Reading nanobody mutants against a colicin E3-like ribonuclease domain

The target was a colicin E3-like ribonuclease domain-containing protein from Mycobacteriales, possibly just one domain of it: MTYTPLPRDSPFLAGLERVSRNGGPHRFRDDDYIYEYDPTHGGELEIYNRQGYHRGVANVMTGEVIKPAVKGRRIDV

The starting binder was a 124-residue nanobody (VHH): QVQLQESGGGLVQAGGSLRLSCAASEHPKPFLIAGWFRQAPGKEREFVAAINLIDGSTYYADSVKGRFTISRDNAKRTQYLQMSSLKPEDTAVYYCAATLEGDRPLSAEGYLYWGQGTQVTVSS

The predicted pose of the binder on its target:
């Protein structure tokens, strides 16, 4: 089991707005998407649309999409 | 705001070749599908080619199959459209496009991000 802390100096995350939250995963956003940090699997970003539906998984440092959407997966927005 | 930027357009004789490139010029957005569309004067924008950036699957309009090849350089985060055996009917403004939505790779409505276009003119 690998736990990877949120990277301190991700170029991709630097361009995003941090969302203030009480508990839960680290959350970021831009004009189009919401991103949640997943510290498993070496560290990944879960991507959701503005309505909270899952749209893919990205590399946390680059924003490159590495996995497609998971149907039915969602978050509260 | 993401802007895609095409390059490589120009004037070429029938039977010739051109290579178009597409790169993001601002803070990157997550893309799953990269695509190319074209629009000739007086016509609707039409699908040309697309590539799934994860698995490399490609899609082509029937009118360009065997003549055009879409590809991706992951290190440069750039996709290319290699156009060969060009015909006068390939004359159009070519647009690159990208999206995270993988459901409709052949439809312009499925793409969220667009370039401003590059002119390709094929003389007879």
């Amino acid at each position: 089991m690998t736990y990877t802390p949120l990277p301190r100096d991700s170029p991709f995350l630097a361009g995003l707005e941090r969302v203030s939250r009480n508990g839960g995963p680290h959350r970021f956003r831009d004009d189009d998407y919401i991103y949640e940090y997943d510290p498993t699997h070496g560290g990944e970003l879960e991507i959701y649309n503005r309505q909270g539906y899952h749209r893919g998984v990205a590399n946390v440092m680059t924003g490159e999409v590495i996995k497609p959407a998971v149907k039915g997966r969602r978050i509260d927005v | 705001q993401v802007q895609l930027q095409e390059s490589g357009g120009g004037l070429v004789q029938a039977g010739g070749s051109l290579r178009l490139s597409c790169a993001a010029s601002e803070h990157p957005k997550p893309f799953l599908i990269a695509g190319w569309f074209r629009q000739a004067p007086g016509k609707e924008r039409e699908f040309v080619a697309a590539i799934n950036l994860i698995d490399g699957s490609t899609y082509y309009a029937d009118s360009v199959k065997g003549r055009f090849t879409i590809s991706r350089d992951n290190a440069k985060r750039t996709q290319y459209l290699q156009m060969s055996s060009l015909k006068p009917e390939d004359t159009a403004v070519y647009y690159c496009a990208a999206t995270l939505e993988g459901d409709r790779p052949l439809s312009a409505e499925g793409y969220l991000y667009w370039g401003q276009g590059t002119q390709v003119t094929v003389s007879s």

Numbering runs sequentially along each chain, without an antibody scheme. Every structure here was predicted, and each effect on binding was judged from the modelled interface rather than measured.

The site combined the target's strand residues Y35, I47 and R55, helical P11 and F12, an acidic loop at D30–Y33 and another loop at M61–P68. From the nanobody's CDR1, H27 touched target G15, K29 formed salt bridges with target D30 and D32, and P30 rested on target Y33, Y35 and I47. I54 in CDR2 lay along target V65–P68. In CDR3, L100 and E101 met target R55, while L112 and Y113 met target D32. All mutations were in the nanobody, each mutant being built on and compared with the best so far, the working design.

1. The F31L/I54L variant was a keeper, predicted to bind better, and became the working design. Position 31 in CDR1 only grazed target V65 with either side chain. L54 kept target I66 and K67 but gave up V65 and P68, and binder L100 also left V65. Binder N74 gained a hydrogen bond to target E64. That bond may have helped, but neither mutation could be credited alone.

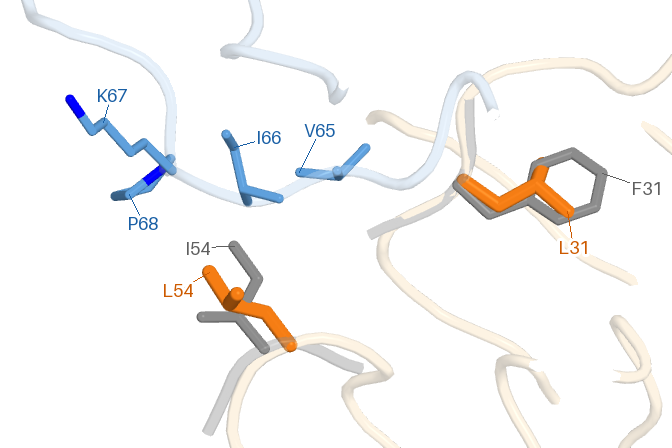
I54L and F31L beside target V65–P68, with old side chains gray, new ones orange and target residues blue. In every panel, a dashed line is a polar contact in that particular model; a bond that most other predictions lack is treated as absent in the text.

2. With Y113N, the complex was predicted to be less stable. The tyrosine had both leaned on target D32 and hydrogen-bonded to it, whereas asparagine made no lasting contact, probably for lack of reach. Binder P28, K29 and P30 also lost packing against the target.

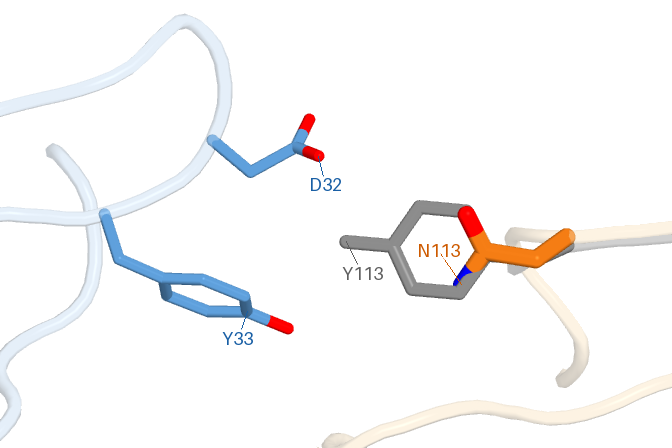
Y113N with target D32 and Y33.

3. Y113L sent predicted binding downward. Leucine also failed to hold target D32, and although binder L112 picked up target Y33, binder P28 slipped off target F12. Neither a small polar group nor an aliphatic one replaced tyrosine, suggesting that its ring and hydroxyl suited this acidic spot.

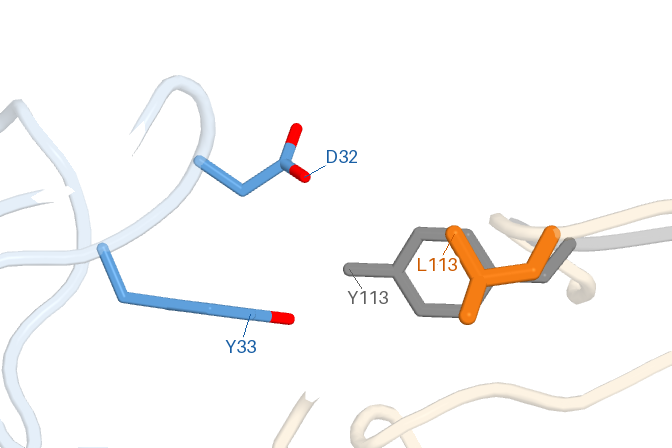
Y113L with target D32 and Y33.

4. The K29N/L112K variant was dropped, as it was predicted to bind worse. N29 hydrogen-bonded to target D30 but lost lysine's salt bridges to D30 and D32. K112 formed its own with target D32, where leucine had scarcely touched. Binder P28 and P30 lost some packing, and the bond from binder N74 to target E64 disappeared. The new charge apparently did not make up for these losses.

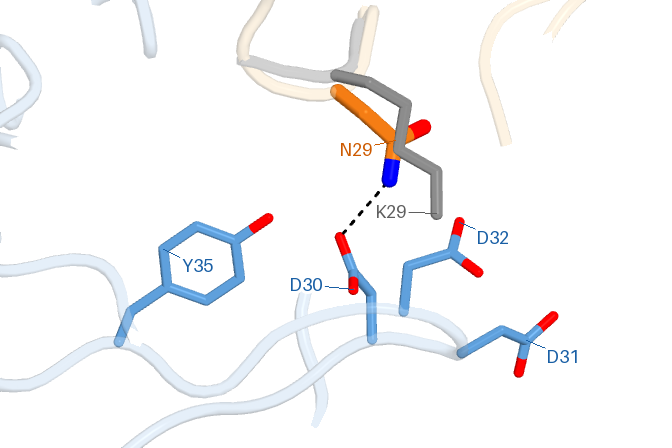
K29N near target D30, D31, D32 and Y35.

5. Once the binder acquired P30F/L54W, the modelled complex was far less stable. P30 had nestled against target Y33, Y35 and I47, and L54 against target I66 and K67. The mutant could not be placed reliably, so there were no new contacts to read. Either large ring might have crowded its site.

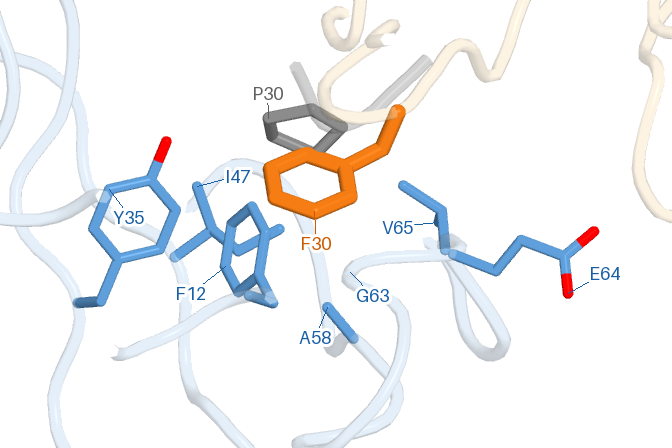
P30F among target F12, Y35, I47 and V65.

6. For P30L/Y113D, predicted binding fell steeply, with no trustworthy binding mode. The mutations removed both the proline on the target's hydrophobic patch and the tyrosine bonded to target D32. An aspartate facing another aspartate would be expected to repel it, though its share of the damage was unknown.

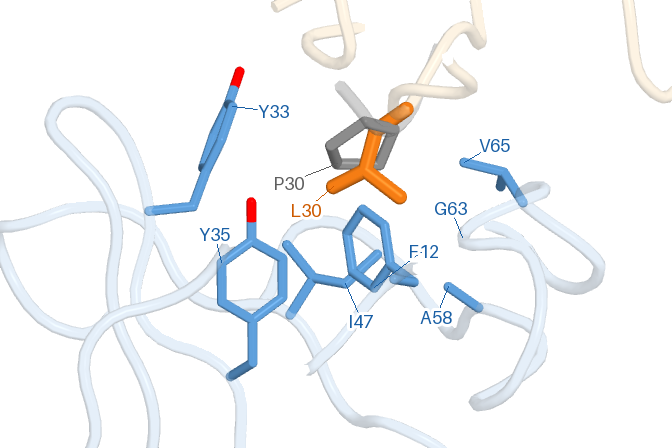
P30L among target F12, Y33, Y35 and I47.

7. The H27F/L112K variant was predicted to bind better and became the working design. F27 gave up histidine's contact with target G15 without finding a steady replacement. K112 settled against target D32, though without a salt bridge. Binder E101 gained packing with target Y33, while binder P28 lost it with target F12. Lysine plausibly suited the acidic loop, but L112K had also been in mutant 4, and neither mutation was tested alone.

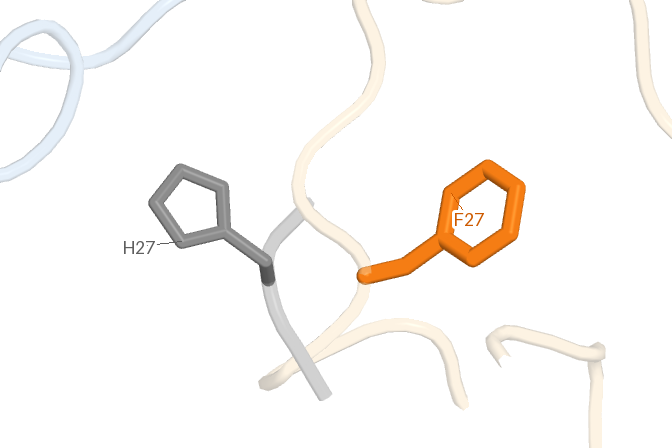
H27F, with the old binder laid onto the new pose and no target residue close enough to draw.

8. With P30S/L54F, the complex was expected to be much less stable, and its arrangement was uncertain. In the working design, P30 touched target F12, Y33, Y35 and I47, a surface that small, polar serine would cover poorly. Phenylalanine simultaneously replaced the leucine on target I66 and K67, so the causes could not be separated.

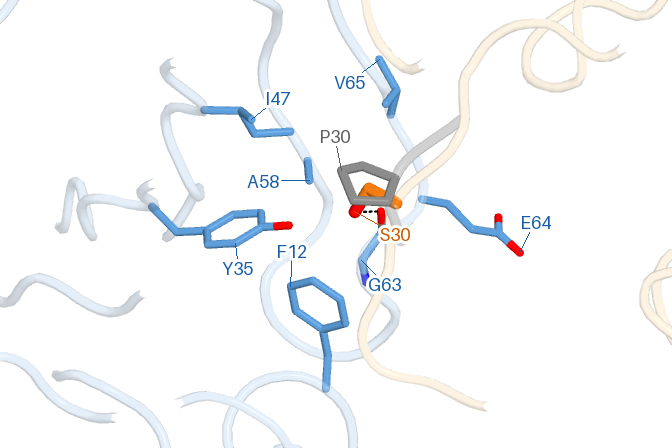
P30S among target F12, Y35, I47 and V65.

9. P30H took predicted binding sharply downward. This mutant isolated position 30, and losing the proline from target F12, Y33, Y35 and I47 was enough to leave no dependable pose. Histidine was perhaps too big and polar there, or it let CDR1 change shape.

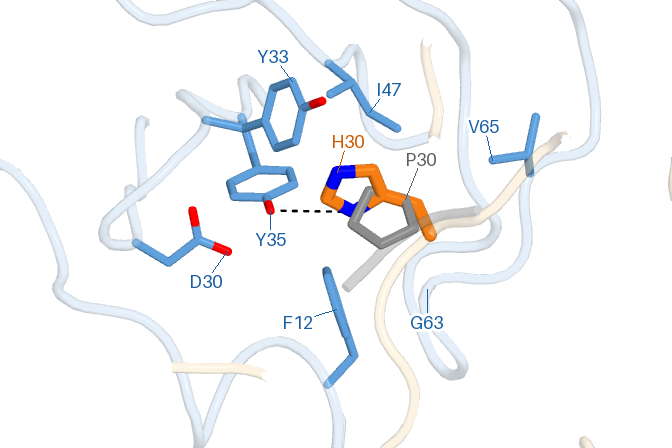
P30H surrounded by target F12, D30, Y33, Y35 and I47.

10. The P30Y variant was dropped, with far worse predicted binding and again no credible placement. The target's aromatic F12, Y33 and Y35 might have looked like good partners for tyrosine, but proline's compact ring seemed to suit them much better.

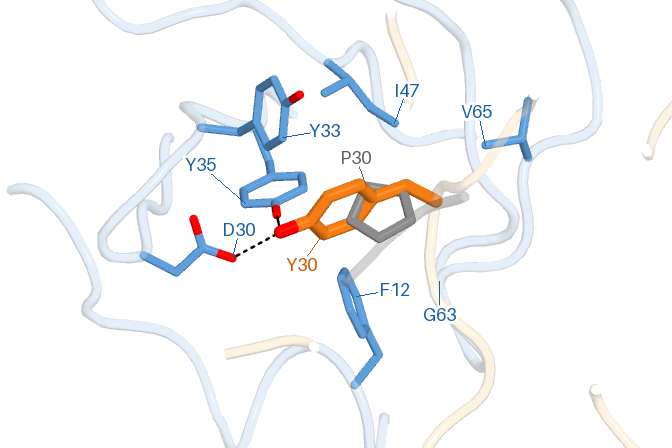
P30Y surrounded by target F12, D30, Y33, Y35 and I47.

11. Given P28F, the complex was predicted to be more stable, and this became the working design. Proline had only brushed target F12, and phenylalanine made no steady contact itself. Its neighbour F27, however, now lay against target P11, F12 and T62, while binder R77 lost a hydrogen bond to the backbone of target T62. The benefit looked indirect: replacing this proline probably let CDR1 bring F27 onto a largely nonpolar surface.

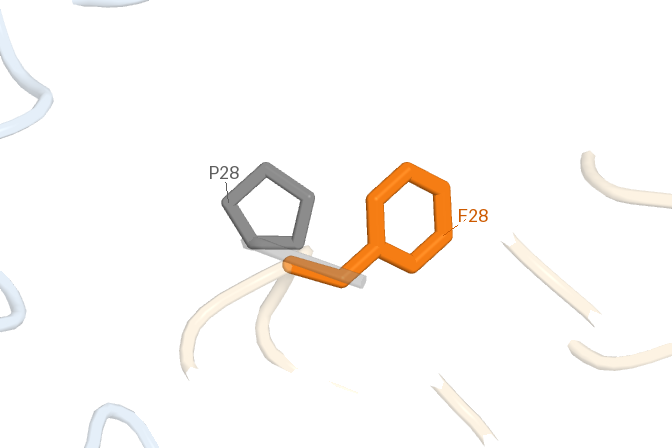
P28F, with no target residue near enough to be drawn.

12. L54G/K112F lowered predicted binding greatly and left the pose unresolved. Glycine removed the side chain that had rested on target I66 and K67. Phenylalanine removed a positive charge near target D32 and Y33, although K112 had by then been only marginally in contact. Either could have contributed.

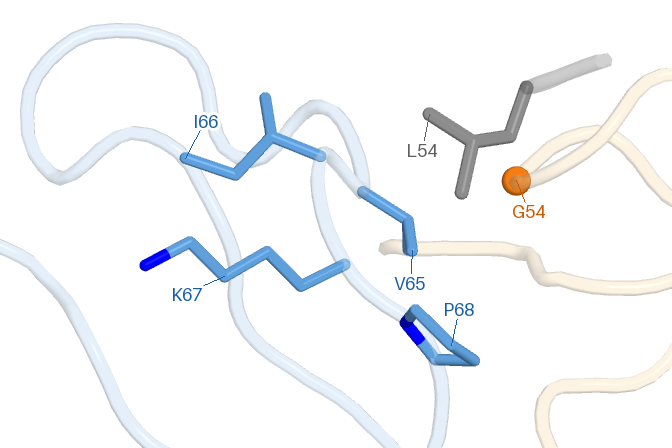
L54G beside target V65, I66, K67 and P68.

13. The F27H/K29R variant brought no clear predicted gain or loss, so the working design stayed. H27 kept target P11 and F12 but lost T62. R29 retained salt bridges with target D30 and D32, though not lysine's additional one with D31. Keeping a ring and a positive charge seemed sufficient, unless opposing effects had cancelled.

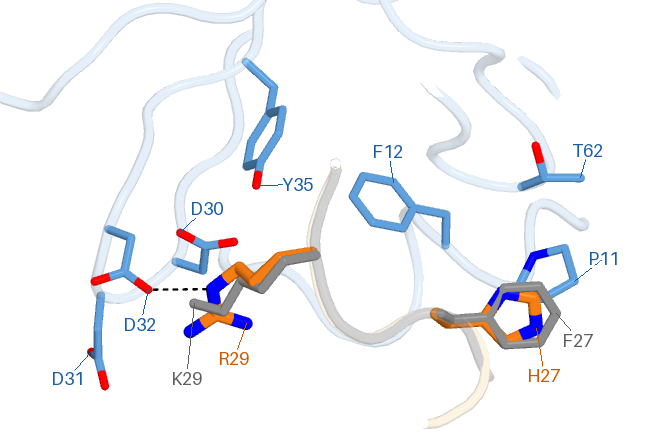
K29R and F27H with target P11, F12, D30–D32 and T62.

14. With P30I, the modelled complex was far less stable. Isoleucine kept proline's contacts with target F12, Y35 and I47 and added G63. Binder R77 regained its bond to the target T62 backbone, and binder K112 formed a salt bridge with target D32. However, binder F27 left target T62, and binder K29 lost its packing on target D30 and its salt bridge to D31. The contacts hardly explained so large a drop; proline's hold on the loop backbone may have mattered as much as its nonpolar surface.

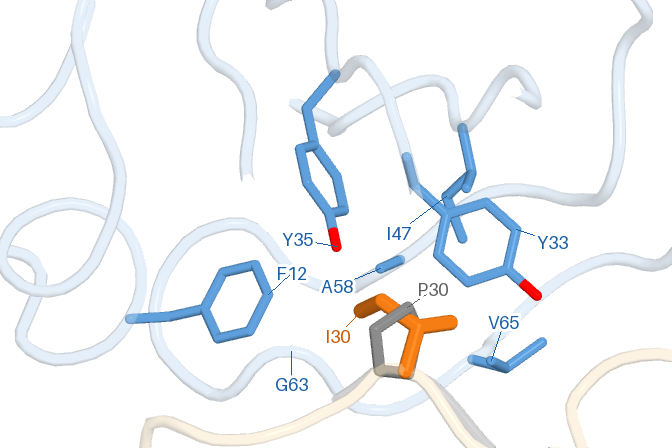
P30I among target F12, Y35, I47 and G63.

15. For L54Y/L100Y, predicted binding went far downward, and no reliable complex emerged. L54 had contacted target I66 and K67, while L100 had sat against target Y33, I47 and R55. Tyrosine may have been too bulky at either position.

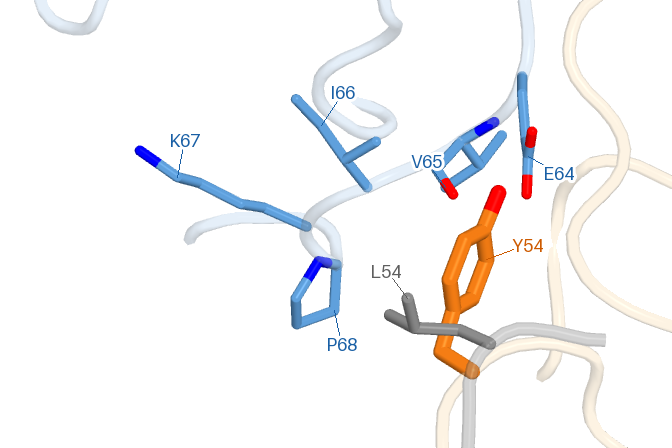
L54Y near target E64–P68, with the variant laid onto the earlier design's pose.

16. The K29N/E101V variant was dropped, being predicted to bind much worse. N29 merely skimmed target D30 and G63, losing the salt bridges to D30, D31 and D32. V101 still touched target R55 but lost glutamate's salt bridge to it and hydrogen bond to target Y33. Binder F28 took over target F12 from F27, and binder K112 paired with target D32. Losing charge pairing on both loops was the likely cause, in unknown proportions.

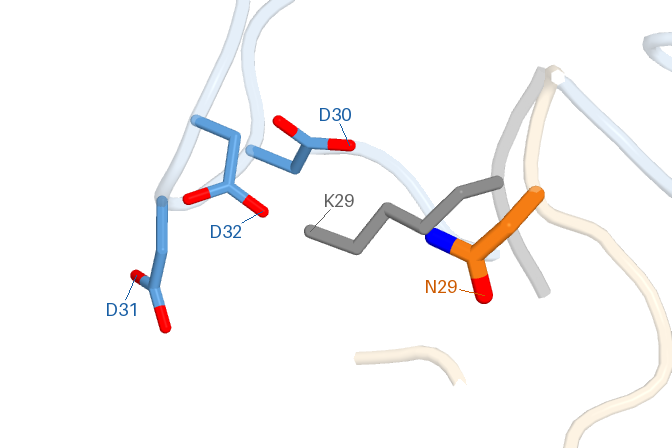
K29N facing target D30, D31 and D32.

17. After F27S/L54F, the complex was predicted to be far less stable. S27 lost the ring's contacts with target P11 and F12 and only grazed T62. F54 held target I66 but no longer K67. Both mutations reduced packing, and either might have driven the result.

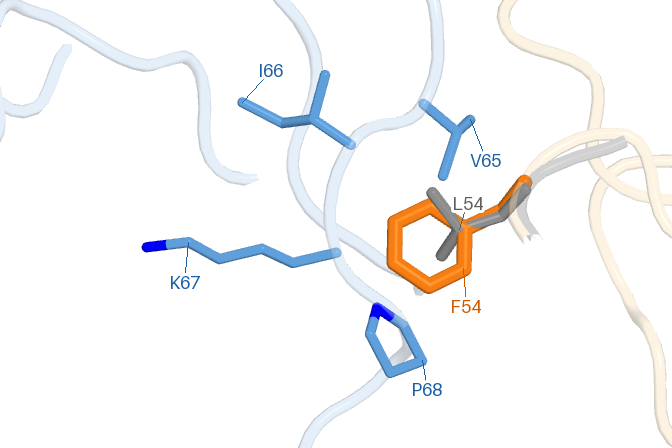
L54F beside target V65, I66, K67 and P68.

The best design overall was mutant 11, carrying H27F/P28F/F31L/I54L/L112K, with a confidently modelled interface and far better predicted binding than the start. Its sequence was: QVQLQESGGGLVQAGGSLRLSCAASEFFKPLLIAGWFRQAPGKEREFVAAINLLDGSTYYADSVKGRFTISRDNAKRTQYLQMSSLKPEDTAVYYCAATLEGDRPLSAEGYKYWGQGTQVTVSS

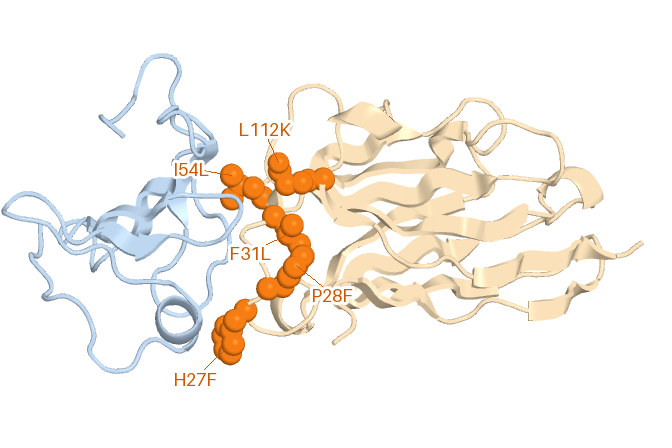
The whole final complex, with the target pale blue, the binder pale orange and side chains that differ from the start as orange spheres.

The predictions favored compact nonpolar packing flanked by complementary charges. Binder P30, on target F12, Y35 and I47, was the clearest requirement, since every replacement fared far worse. They also favored a ring at binder position 27 for target P11 and F12, helped by phenylalanine over proline at 28. The target's acidic D30–D32 loop suited lysine or arginine at binder position 29 and tyrosine at 113, while target R55 and Y33 suited the binder's E101. Leucines at binder positions 54 and 100 covered target I66 and K67 and target Y33, I47 and R55, respectively.

The predictions argued most directly against replacing binder P30 or Y113. On evidence from double mutants only, they also disfavored neutralizing K29 or E101, shrinking position 27, putting glycine or an aromatic at 54, and enlarging L100.